# Designing a minibinder against TusC

Our target is TusC, a subunit of a bacterial sulfurtransferase complex. The site we're looking at combines a helical surface, both greasy and charged, with neighboring strands and loops.

Here is the target: MSETVAVLMRKAPYGSVYTAEGFRSMMGIGVFELDISVVFVDDGVYALAKGQNPAALDMKPLGEGFPMLPDFGVTKFYVHEGSLQERGLTQDDLVMNVEMVDDTGVAHVLRSCGVVLPF

And here is our starting binder, 83 residues long: GILQLILRILQKAANSPPEEISYKFLIIIDIMEAMRRVLKESGEFEVYEAVYNKMMSIAKRKGPRVNKKDVERGIEIVRKALQ

Structure prediction before any mutation:
């Protein structure tokens, strides 16, 4: 049962597929009942920002998907405080409650996981 | 790393009830596909891509008929790549 996976979200949701692929990986890995920690740093914090959903296309809204993940067993969400501060964001700007962590907290979560999947 | 995770979830799929094996294998392919797109810019892409293509070939040939032996073939493919 030491099959802990970190999904590290680093890139903004627009202009790339990384956010969507991170979400798909969380859902897929959840099927195998592995212990998953999701960590948002840098531009990845925008994946949780309110109002970031691209409304012009029939894309599944990623911001609406993340709050549903706890129902599928993905319950550990961490956001780097410094990344929010640098971007002028606070917890109130996010679509879900998360655990705020500093640099040391991010390092601790990632070190405690057997594998890190970067997005 | 990533291939070690893939090996672990292939092993879980191989030990699943027979009626769940094909569905779980296809989920593993989907995870690999997601990671393949993300890893395209990395120096480890070639090994990962080769493993993905071999596993996708199994899925294309067998589809819903993927069974435990097919998953065990996948396990051996990943083990060789990890050597």
């Amino acid at each position: 049962m030491s099959e802990t996976v970190a999904v590290l979200m680093r890139k903004a949701p627009y202009g790339s597929v990384y956010t969507a692929e991170g979400f798909r990986s969380m859902m897929g890995i959840g099927v195998f009942e592995l212990d998953i920690s999701v960590v948002f740093v840098d531009d990845g914090v925008y994946a949780l920002a309110k109002g970031q959903n691209p409304a012009a296309l029939d894309m599944k809204p990623l911001g609406e998907g993340f709050p549903m993940l706890p129902d599928f067993g993905v319950t550990k969400f961490y956001v780097h405080e410094g990344s929010l501060q640098e971007r002028g964001l606070t917890q109130d700007d996010l679509v879900m409650n998360v655990e705020m962590v500093d640099d040391t907290g991010v390092a601790h979560v990632l070190r405690s996981c057997g594998v890190v999947l970067p997005f | 790393g990533i291939l070690q995770l893939i090996l672990r979830i292939l092993q879980k799929a191989a030990n699943s009830p027979p009626e769940e094996i094909s569905y779980k294998f296809l989920i593993i392919i989907d995870i690999m596909e997601a990671m393949r797109r993300v890893l395209k810019e990395s120096g480890e892409f070639e090994v990962y891509e080769a493993v993905y293509n071999k596993m996708m070939s199994i899925a294309k040939r067998k589809g819903p008929r993927v069974n435990k032996k097919d998953v065990e073939r996948g396990i051996e493919i990943v083990r060789k790549a990890l050597q």

The binder's first helix lies against the target's V5, V115, L117, F32 and L34. Its second runs from F32, past G28 and the charged R24 and E21, to Y18 and F119.

All the structures and binding changes you'll see are computed, not measured. Each mutant is built on the best design so far, our working design, and compared with it.

## I9D and A34E

Here's the takeaway for I9D with A34E: predicted binding deteriorates sharply. Originally, I9 rests on the target's F32 and L34, and A34 on its E21. The mutant has no reliable pose, so we can only infer that acids fit poorly against grease or beside another acid.

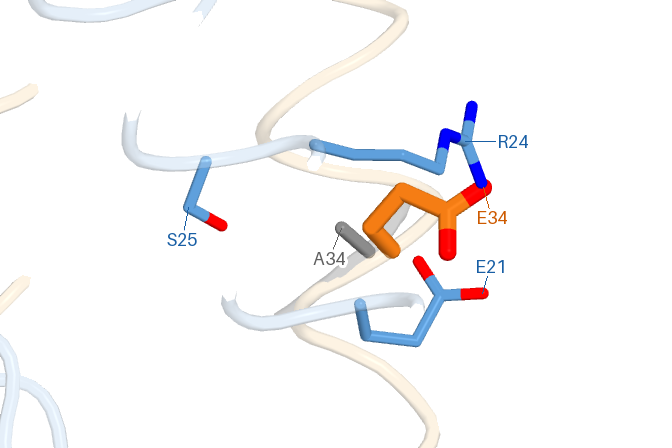
A34E, laid onto the earlier design's pose near target E21, R24 and S25, with the old side chain gray, the new orange and target residues blue. Dashes in these pictures mark polar contacts in a single prediction; only those that persist from model to model count as bonds in the text.

## I28K and I31V

With I28K and I31V, the modelled binder holds the target far less firmly. I28 starts against the target's F32, and I31 against G28 and I29. Again the mutant's placement is uncertain. Burying lysine could be costly, but we can't separate that from shortening residue 31.

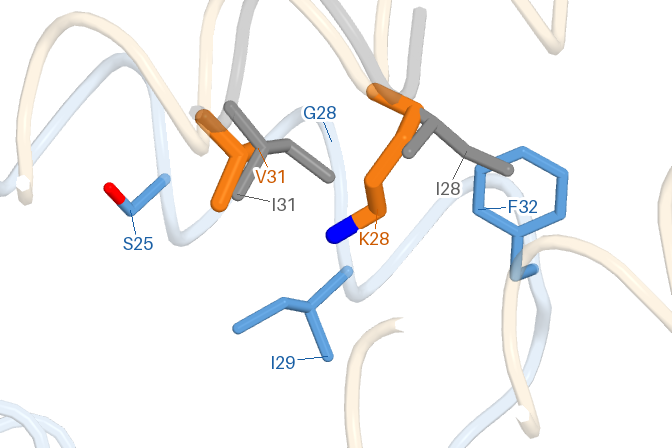
I28K and I31V near target S25, G28, I29 and F32.

## I9F and K12M

If we introduce I9F and K12M, we see looser predicted binding. Both original residues touch the target's F32 and L34. The replacements are hydrophobic, yet no trustworthy pose emerges, so perhaps shape matters as much as greasiness here.

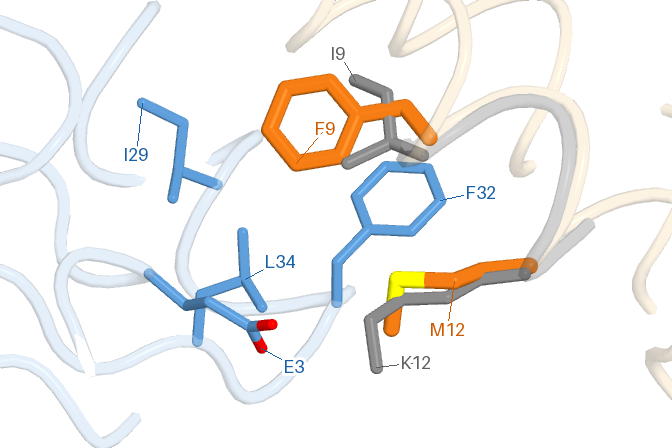
I9F and K12M near target E3, I29, F32 and L34.

## I31T

The takeaway for I31T is that predicted binding improves greatly. Threonine keeps isoleucine's contact with the target's G28 but lets go of I29. The binder's E33 gains a salt bridge to target R24, and A34 now touches R24 too. Meanwhile, its I2 and L5 leave target L117, and L5 leaves V115.

Glycine has no side chain, so a smaller neighbor may let the helices settle together differently. This becomes our working design.

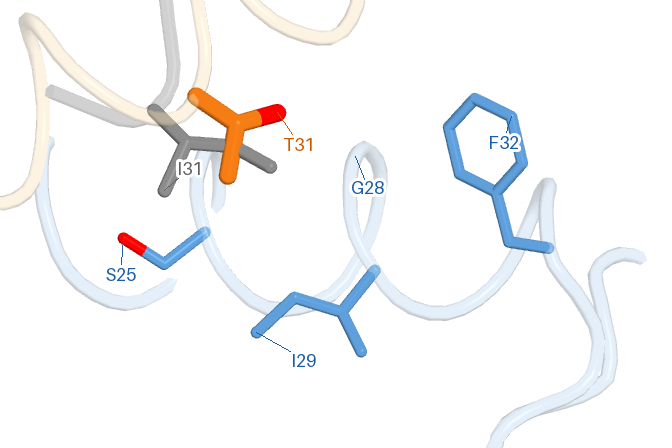
I31T near target S25, G28, I29 and F32.

## T31S and A34L

With T31S and A34L, the predicted hold is much weaker. Serine only grazes the target's G28. Leucine touches E21 and R24 as alanine did, but the binder's E33 loses its bridge to R24, and its V38 leaves target Y18. Serine may be too small, leucine too bulky, or both.

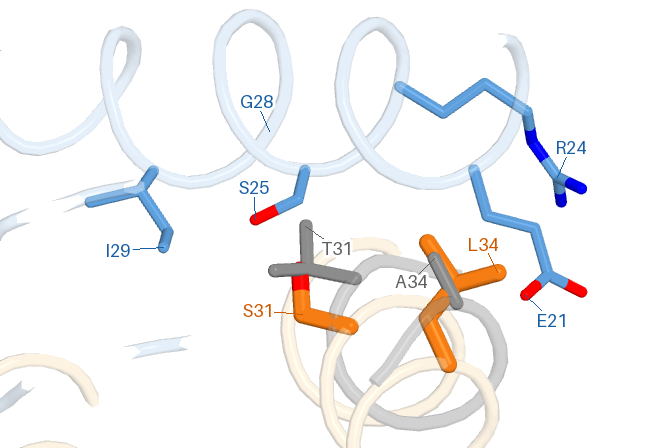
T31S and A34L near target E21, R24, S25, G28 and I29.

## I27D and E33R

Introduce I27D and E33R, and predicted binding stays about steady. Residue 27 trades packing on the target's G28 and V31 for a salt bridge and a backbone hydrogen bond with R24. But the binder's residues 30 and 33 both lose their bridges to that arginine. The gains and losses may cancel, and we keep the working design.

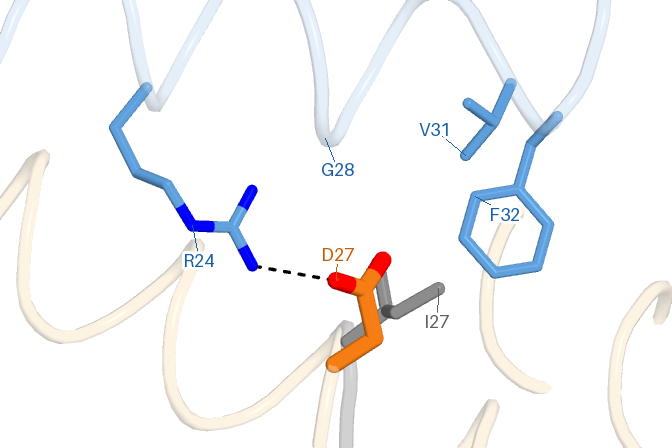
I27D near target R24, G28, V31 and F32.

## E33K and R37Q

Here's the takeaway for E33K with R37Q: computed binding deteriorates badly. Lysine gives up the bridge to the target's R24. Glutamine still touches V17 and Y18 but loses arginine's bridge to E21. Reversing the charge at 33 was tolerated alongside I27D, so I suspect either the loss at 37 or the lack of a compensating acid.

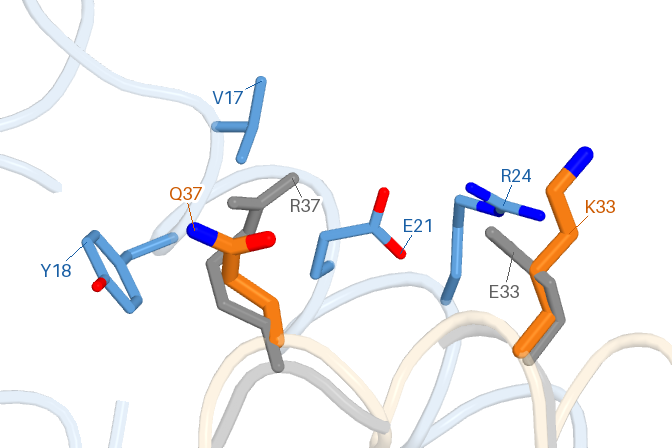
E33K and R37Q near target V17, Y18, E21 and R24.

## Y23F and T31I

With Y23F and T31I, the modelled grip is far weaker. Neither residue at 23 makes steady target contact. Isoleucine reaches the target's I29 again, alongside G28, while the binder's A34 leaves target R24 and its R37 leaves V17 and Y18. That fits our earlier preference for threonine, although Y23F could contribute.

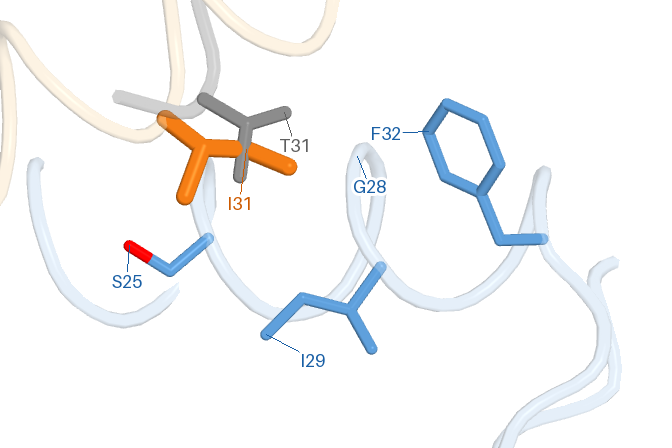
T31I near target S25, G28, I29 and F32.

## A34S and R37K

If we introduce A34S and R37K, we get looser predicted binding. Serine adds a hydrogen bond to the target's E21 but stops touching R24. Lysine preserves the E21 salt bridge, yet loses V17 and Y18 and sits near the positive R24. Keeping the charge may not replace arginine's packing.

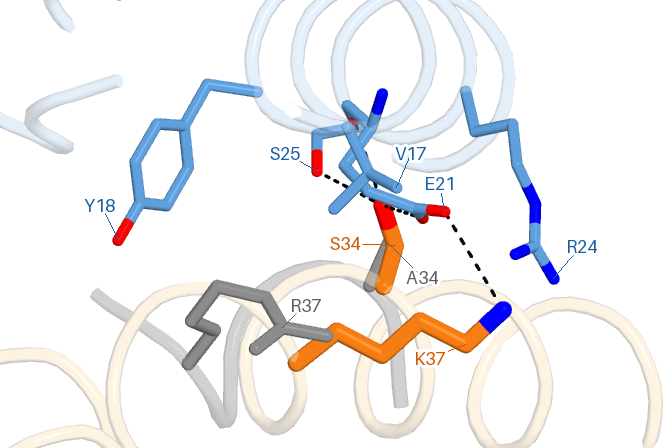
A34S and R37K near target V17, Y18, E21, R24 and S25.

## L26P and I58L

For L26P with I58L, the takeaway is improved predicted binding. Neither position, in the second and third helices respectively, steadily touches the target before or after. The binder's I27 actually loses target G28 and V31, so contacts don't explain the gain. Proline usually disrupts helices and might reshape this one. We carry both substitutions forward.

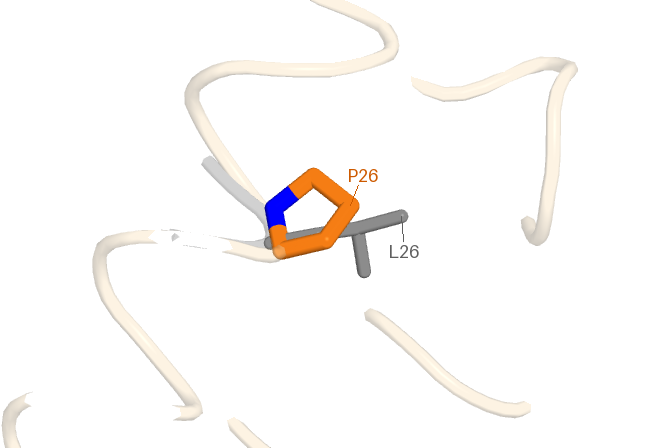
L26P, with no target residue close enough to draw.

## L39Y

With L39Y, the binder is predicted to hold less firmly. Leucine just brushes the target's L117, and tyrosine finds no steady partner. The binder's I27 regains target G28 and V31, but T31 loses G28. Perhaps the larger ring shifts the second helix.

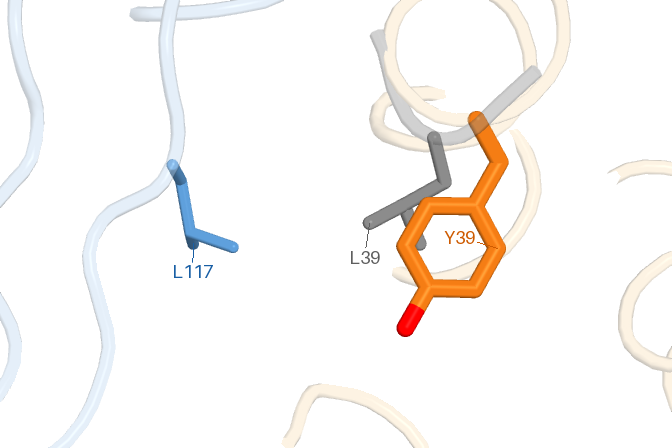
L39Y near target L117.

## I9L and I29L

If we make I9L and I29L, predicted binding loosens. L9 touches the target's F32 and L34 as isoleucine did, and binder residue 29 stays off the interface. Once more, I27 regains target G28 and V31 while T31 loses G28. Even moving a side chain's branch point may alter the fit, though either substitution could be responsible.

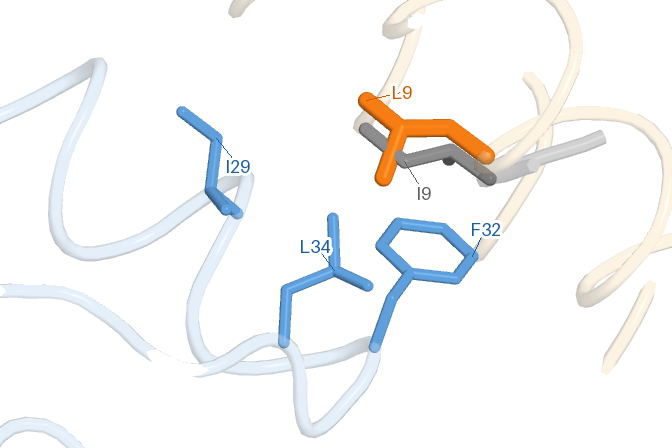
I9L near target I29, F32 and L34.

## I6L and I28L

Here's the takeaway for I6L with I28L: predicted binding improves. Residue 6 makes no steady target contact either way, and residue 28 stays on the target's F32. The binder's A13 joins it there, L5 recovers target V115 and I27 recovers V31, although K12 leaves target L34. Leucine's liking for helices may help. Both substitutions enter the working design.

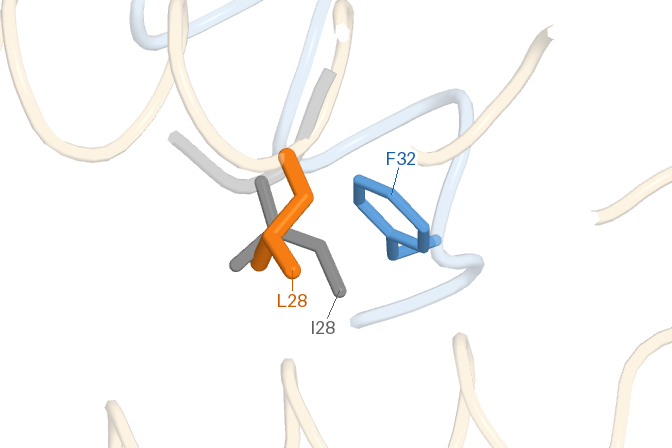
I28L near target F32.

## I9Y and A13F

With I9Y and A13F, the computed hold weakens greatly. Tyrosine keeps the target's F32 and L34 and adds G28, while phenylalanine replaces alanine against F32. The binder's K12 even regains target L34. So extra contacts guarantee nothing, and these rings may crowd the patch.

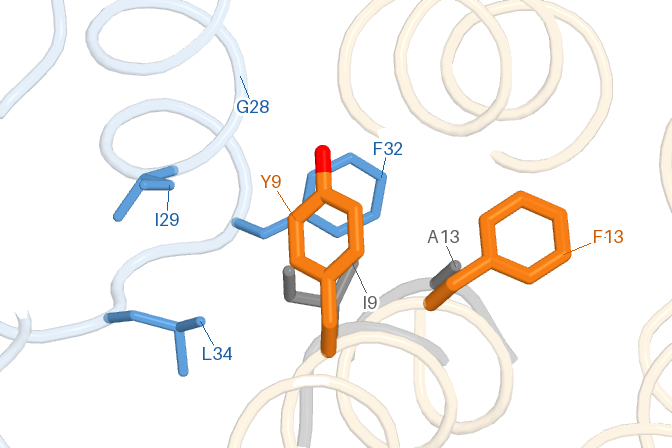
I9Y and A13F near target G28, I29, F32 and L34.

## V38E

If we introduce V38E, we see much looser predicted binding. Valine nestles among the target's Y18, L117, P118 and F119. Glutamate loses L117 and brings its charge close to target E21. This substitution comes alone, and burying an acid near another acid is the likely cost.

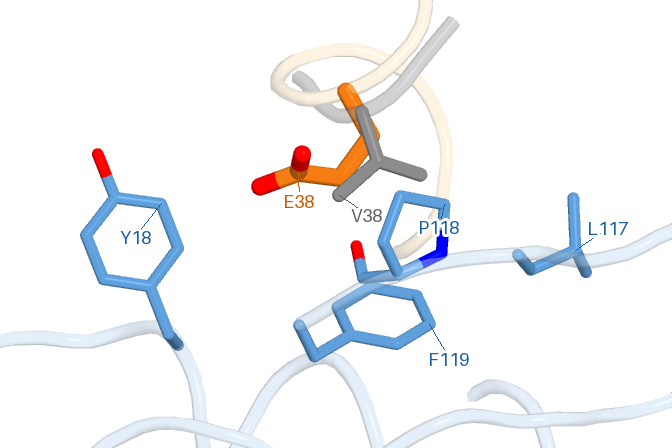
V38E near target Y18, L117, P118 and F119.

## I2V

The takeaway for I2V is that predicted binding holds about steady. Isoleucine only skims the target's V115, and valine has no lasting contact, so there is probably little to lose. The working design stays.

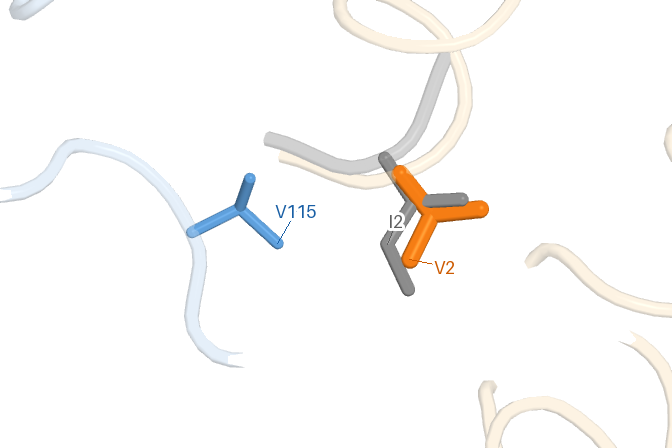
I2V near target V115.

## What TusC asks of a binder

Our best design carries I6L, L26P, I28L, I31T and I58L. Its interface is modelled with confidence, and it is predicted to bind far better than the start.

Here is its sequence: GILQLLLRILQKAANSPPEEISYKFPILIDTMEAMRRVLKESGEFEVYEAVYNKMMSLAKRKGPRVNKKDVERGIEIVRKALQ

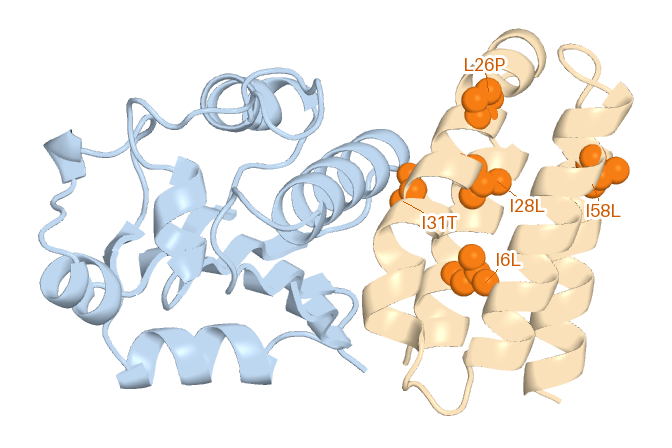
The final complex, with the target pale blue, the binder pale orange and side chains that differ from the start as orange spheres.

The predictions favor modestly sized hydrophobic side chains around the target's F32, namely the binder's I9, A13, I27 and L28. They favor threonine at 31, facing target G28, and a compact nonpolar residue at 38, among target Y18, L117, P118 and F119. The binder's L5 and M35 also cover target L117.

Around these, the favored design pairs opposite charges. Its D30 and E33 meet target R24, its R8 meets E3, and its R37 meets E21 while lying against V17 and Y18. Alanine at 34 fits beside target E21 and R24.

What should we avoid? The clearest predicted warning is an acid at 38. Charges at 9 or 28, rings at 9, 13 or 39, and replacements for A34 or R37 also accompany weaker predicted binding, though most come in pairs, which leaves the blame shared.